The target was a CbrC family protein from Brevibacillus.

Target sequence: MNNLPIFKYQPNVYNIGVFKKVPVQNCSICNKETDYIYMGPFYSIDEVENVCPWCIYEGTATKQHNGVLQAAVEYKDKLLSMTYDDESNEYMYFMGYDEVEQFEDDKLVELLFRTPGYISWQEPQWLSHCDEFCAFIGYVNKSELSAMKIDLRDEELLTIKKNYGIDTLDQVSEDSGIYLFQCINCGQHRIHIDHT

Starting nanobody, numbered sequentially along the chain: QVQLQESGGGLVQAGGSLRLSCAASGRTYIINFLGWFRQAPGKEREFVAAVNWSGTFAYYADSVKGRFTISRDNAKNTVFLQMNSLKPEDTAVYYCAGLRRRFGGSELPYSVYWGKGTQVTVSS

The two are predicted to dock like this:
């Protein structure tokens, strides 16, 4: 691959370990040489390895393996949740109790099938703001947030309190991981934190 | 394959310190997290600490928070466990672990690649 694709919702994907630079090998999807392989989530009944960036970007990998790249996603002020169903042996999405089988929103299709997910300790969740999916910026801790001069707005602090039962980031350990997102419309930062 | 080599174990008096090292080699790009587990005689292997590949995220078991620090050498696939204020109950075989987050096709949330272990003994 002479060029690498750019992901609207994953701008730092080559620098945060979601794609790893590796000795040249063949992509398992297109059989072309690649020196990057995908290390992020790939939800499929198939075990999928050695996928190049273009086969993620073009959706050929998810199409070939009937797979998806995201778990839970904030969508239309609700949570689009993903569940693995043991009886049908497939991954299914829900909005509340209603199964979602068809995805007609182009932005949602891009996020679910053509955007690399991020690697997380527990289950990932993709954040939204301003009626748009946020970009995943990276993995930070409290010290790094301070060094970057990122101040969370009051609205985000209320959301964090509601979601995690904490009043301030002081209640998060100094070494604990923070999954950092940024609104692509207004630039506001949002965070997801593993529960424990 | 991923190979993990521990070093730095030994005998130390209570209140003392030890630093464990683990070097990862082989197909290290398949590892999302590097960390440490331990197993005392007659007990289950338990999580101690882990750090992501960049060294940004660190996770600790409650029993070691504030006493143990996990860190990573930026130039190598090497992780360190600094163990301070050691107690007799920290006596165990310490295993380096490579963790690959499993997505799809697997029943387990992680695949674990184990080192051979290094003995840590804390005398009272």

All structures and binding effects described here were computed, and none has been tested by experiment.

The first step combined R27L in CDR1, Y59W in CDR2, and F103N and Y110W in CDR3. According to the prediction, the variant bound far worse than its parent, the starting design. In the parent, Y59 and Y110 both lay against target W121, with Y59 hydrogen-bonding to target Y179 and D194, while F103 covered target G40, P41 and Y43. R27 only grazed the target. The variant could not be placed reliably. Crowding around target W121 was a plausible cause, but no single substitution could be blamed.

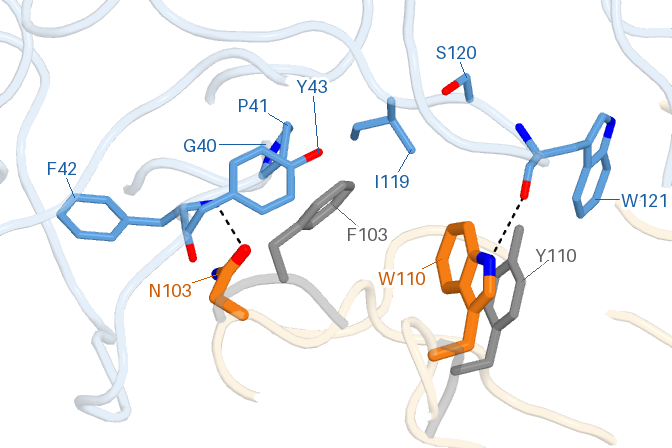
F103N and Y110W near target P41, Y43 and W121, with old side chains in gray, new ones in orange and target residues in blue. Dashes in these pictures mark polar contacts in a single prediction; the description keeps to bonds found in a majority of the models.

The next step made F33L alone, in CDR1. Against the target, this variant performed far worse than the parent in the model. F33 had rested on the target loop formed by I119, S120 and W121, and with leucine no dependable binding orientation emerged. Since leucine is also hydrophobic, the result suggested that this loop needed the size or flat face of the ring.

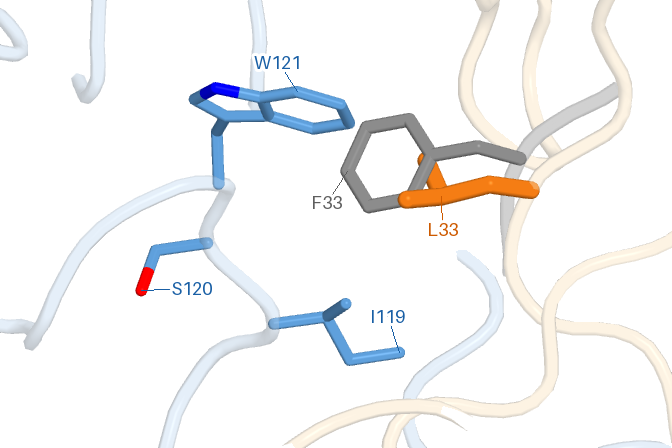
F33L beside target I119, S120 and W121.

N52M followed, in CDR2. Per the model, binding moved upward relative to the parent. Asparagine had scarcely reached target Y139, whereas methionine packed against both Y139 and I119. A longer, flexible, nonpolar side chain probably suited the space between these hydrophobic target residues, enough to outweigh the contacts that binder W53 lost with target K20 and binder T56 lost with target Y139 and V140. The variant became the parent.

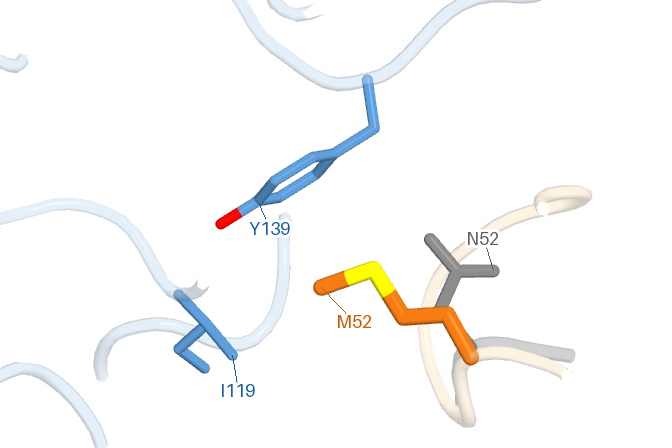
N52M with target I119 and Y139.

A50P and Y59R in CDR2 were then joined with Y110T in CDR3. The resulting complex was predicted to bind far less tightly than that of the parent. All three original residues had touched target W121, and the variant found no well-defined position. Removing two aromatic rings while restricting the backbone with proline may have dismantled the site that held this tryptophan. The parent was kept.

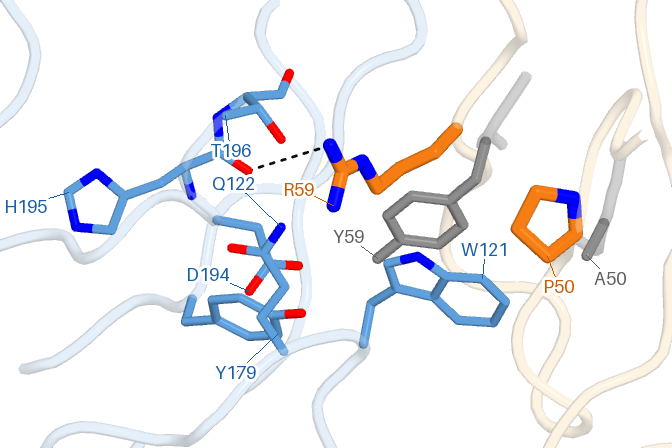
Y59R and A50P near target W121, Y179 and D194.

Another step paired Y29R and F33R in CDR1 with R100H and F103Y in CDR3. The computed consequence was greatly weakened binding. In the parent, Y29 had covered target V22 and P23, F33 had met I119 and W121, R100 had leaned on M39, and F103 had spanned G40, P41, Y43 and P124. The variant's placement was uncertain. Charged arginines were probably poor partners for the nonpolar patches facing CDR1, though the four effects could not be separated.

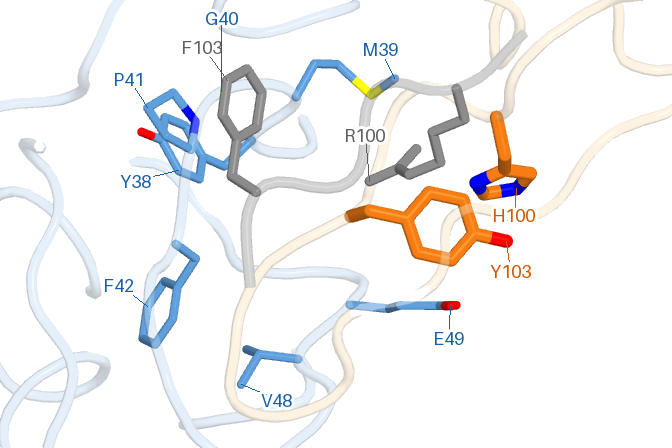
F103Y and R100H, with the variant laid onto the parent's pose, near target M39, P41, F42 and E49.

Y59D in CDR2 came next, with R100F, F103L and G105D in CDR3. According to the prediction, this variant bound far worse than the parent. It again lacked a trustworthy bound structure, so only the old contacts offered clues. Aspartate at 59 removed a ring from target W121 and could have placed a negative charge near target D194. G105, whose backbone had bonded to target S44 and Y91, may have lacked room for a side chain.

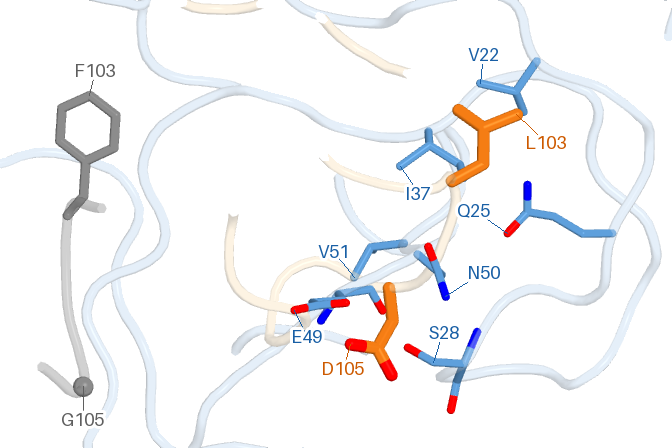
F103L and G105D, with the variant laid onto the parent's pose, shown with target V22, Q25, I37, E49 and N50.

The following step altered each binding loop, with N32S, F57Y and R102H. In the calculation, the variant performed far worse against the target than the parent. Serine barely reached target I119, where N32 had packed, and histidine gave up the salt bridge from R102 to target E47. F57 had fitted among target Y139, V140, G177, I178 and Y179, but tyrosine retained only Y139 and G177, perhaps because its hydroxyl did not fit. With contacts thinning at every altered site, the loss could not be assigned to one.

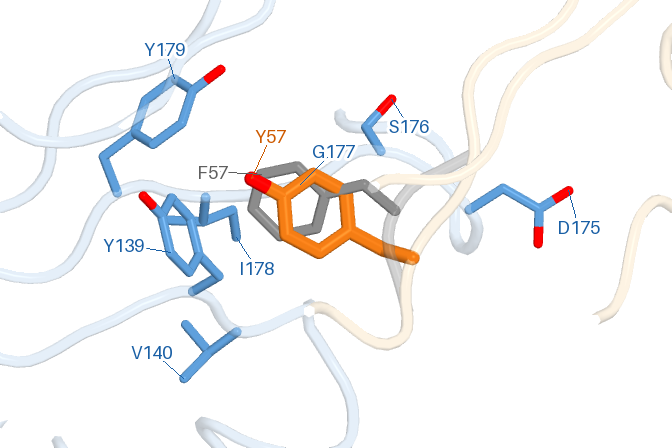
F57Y among target Y139, V140, G177, I178 and Y179.

G55S, F57H and A58T in CDR2 were then combined with R102G in CDR3. Per the model, binding rose above that of the parent. S55 added contact with target Y139. H57 kept most of the phenylalanine's packing and hydrogen-bonded to the backbone of target V140, as a ring bearing polar nitrogens can. T58 lost the backbone bond that alanine had made to target D175, while G102 exchanged the salt bridge with target E47 for a backbone bond to F42. That salt bridge was evidently dispensable in this combination. All four substitutions were carried forward.

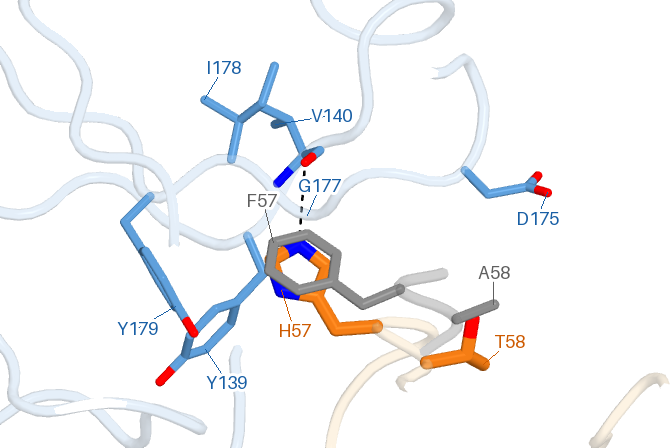
F57H and A58T near target Y139, V140, D175 and Y179.

S54P in CDR2 was next tried with L99G and R100K in CDR3. The modeled complex bound far less tightly than the parent's. The binder shifted, P54 met target I16, I119 and Y139 in place of G17, and K100 bonded to the backbone of target Y38 where arginine had bonded to V48. Glycine abandoned the contact between L99 and target W121, and binder R27 and Y29 lost polar links to target E49 and Q25. The new packing apparently did not compensate, and the parent stayed.

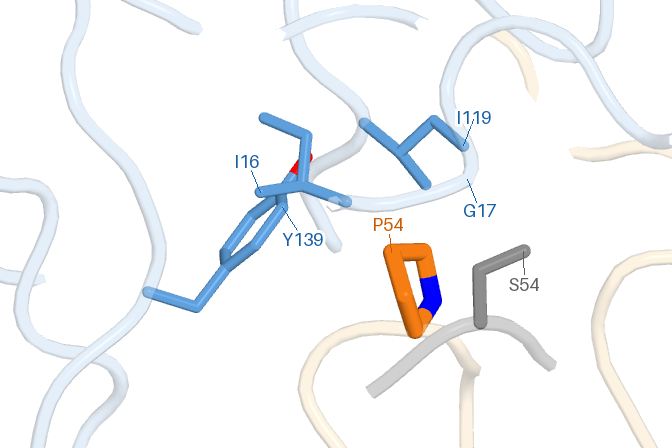
S54P near target I16, G17, I119 and Y139.

H57N was then examined alone. Its predicted consequence was weakened binding. Asparagine can form hydrogen bonds much as histidine does, yet it only brushed target Y139, V140, G177 and I178 and lost the bond to the V140 backbone. Binder G102 and I103's predecessor position, F103, also let go of target F42. Polarity alone seemed insufficient at 57 without a ring to fill the site.

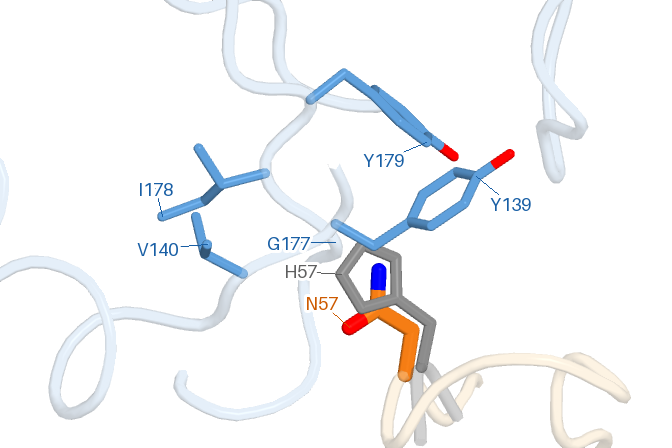
H57N among target Y139, V140, G177, I178 and Y179.

A further step brought together A50L and Y59F in CDR2 with R100M and G105N in CDR3. According to the prediction, the variant bound far worse than the parent. No clear binding geometry was obtained. Leucine added bulk where A50 already touched target W121, phenylalanine lacked the hydroxyl for bonding to target Y179, and methionine could not replace arginine's bond to the target V48 backbone. G105 had bonded to target Y91 through its backbone. Any of these changes might have contributed.

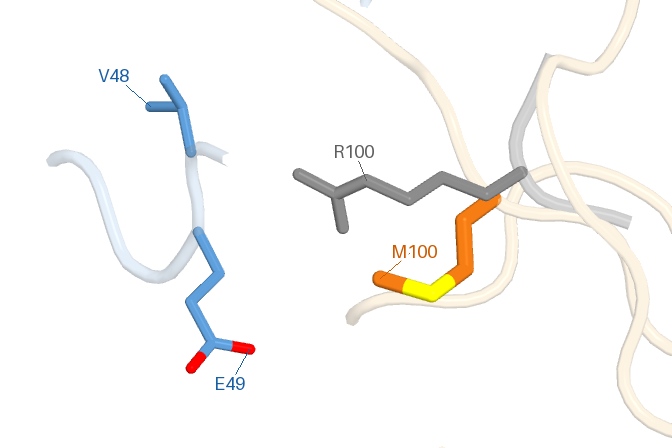
R100M, with the variant laid onto the parent's pose, near target V48 and E49.

L34M in CDR1 was then joined with F103I and S111Y in CDR3. Against the target, the variant was computed to perform far better than the parent. The binder settled differently, and I103 packed on target P41, Q122 and P124, where phenylalanine had met G40 and F42. Y111 lightly touched target W121, and position 34 remained out of steady contact. Binder Y29 gained a backbone bond to target K20 and N32 packed on target M39, although Y59 lost its bond to target Y179 and R27 its salt bridge to E49. The benefit may have come from this overall reseating, and the three substitutions passed together into the new parent.

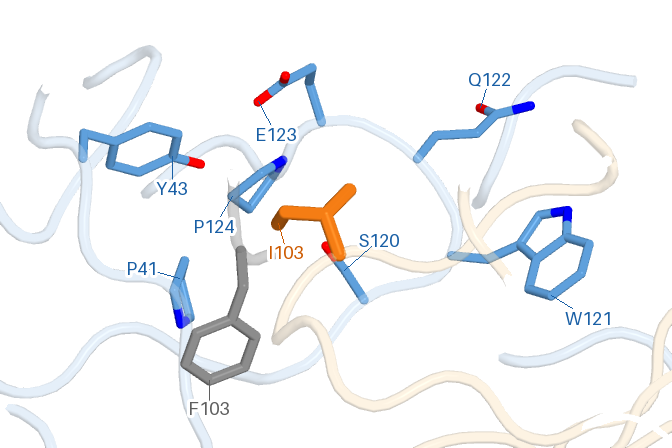
F103I, with the old binder laid onto the new pose, near target P41, W121, Q122 and P124.

Y111R followed on its own. Per the model, binding moved downward from the parent's level. Arginine replaced the light contact with target W121 by salt bridges to target E47 and E49. However, the binder shifted, and Y29, N32 and R100 lost contacts with target K20, M39 and E49, respectively. Exposed charge pairs often yield little because water competes for them, and these may have drawn the binder from a better fit. Tyrosine was retained.

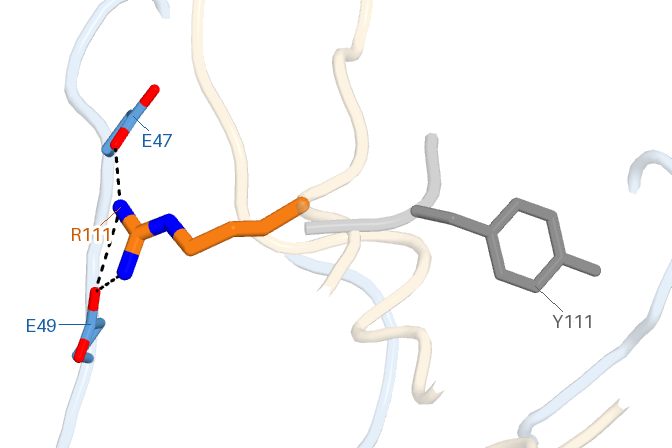
Y111R, with the old binder laid onto the new pose, beside target E47 and E49.

The next step made H57L. This complex was expected to bind less tightly than the parent's. Leucine touched target Y139, N141 and G177, but lost the packing on I178 and Y179 and could not reproduce histidine's hydrogen bonds to the V140 and I178 backbone. Together with H57N, this suggested that the site rewarded ring shape and hydrogen bonding in combination.

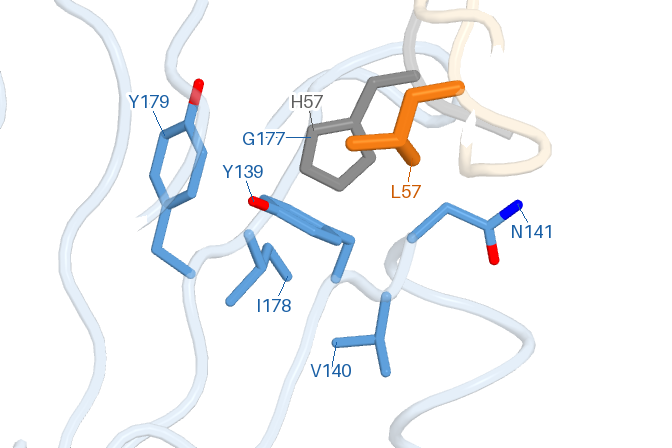
H57L among target Y139, V140, N141, G177, I178 and Y179.

Y59H was then tested alone. The modeled consequence was weakened binding relative to the parent. Both rings packed on target W121, and binder G105 even gained a backbone bond to that residue, so the contacts did not explain the decline. The smaller, more polar histidine may simply have covered the tryptophan less well.

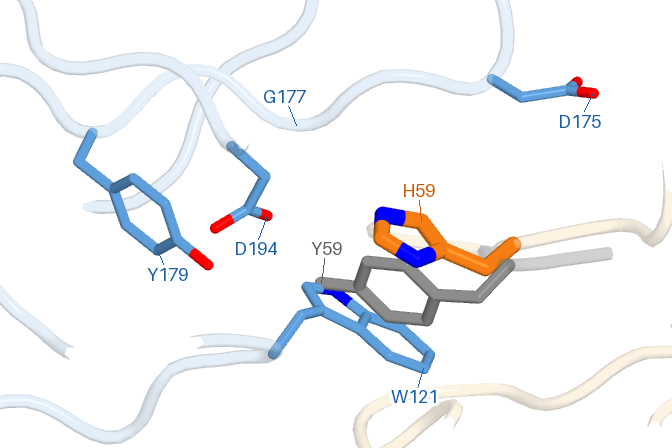
Y59H near target W121, Y179 and D194.

The best design overall carried L34M, N52M, G55S, F57H, A58T, R102G, F103I and S111Y. It was predicted to bind far better than the starting nanobody, with a confidently modeled interface.

Final sequence: QVQLQESGGGLVQAGGSLRLSCAASGRTYIINFMGWFRQAPGKEREFVAAVMWSSTHTYYADSVKGRFTISRDNAKNTVFLQMNSLKPEDTAVYYCAGLRRGIGGSELPYYVYWGKGTQVTVSS

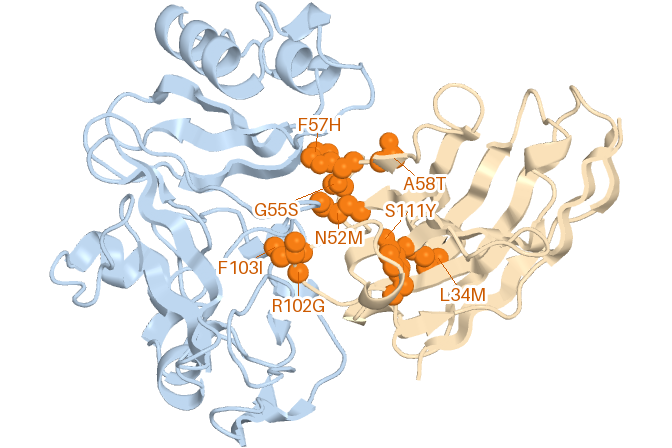
The whole final complex, with the target in pale blue, the binder in pale orange and side chains that differ from the start as orange spheres.

The predictions favored a binder that surrounded target W121 with F33, F47, A50 and Y59. Single substitutions supported phenylalanine over leucine at 33 and tyrosine over histidine at 59. Around target I119 and Y139, they favored a long nonpolar side chain at 52 and, at 57, a compact ring able to hydrogen-bond to the target backbone. Binder Y29 and N32 extended the interface over target K20, V22, P23, I37 and M39. In CDR3, R100 paired with target E49, glycines 102 and 104 bonded to the backbone of target S120, and the branched I103 lay against target P41 and P124, although none of these was tested alone. The models argued against shrinking the rings around target W121, against purely aliphatic or small polar residues at 57, and against arginine at 111, whose added salt bridges came with a poorer predicted outcome.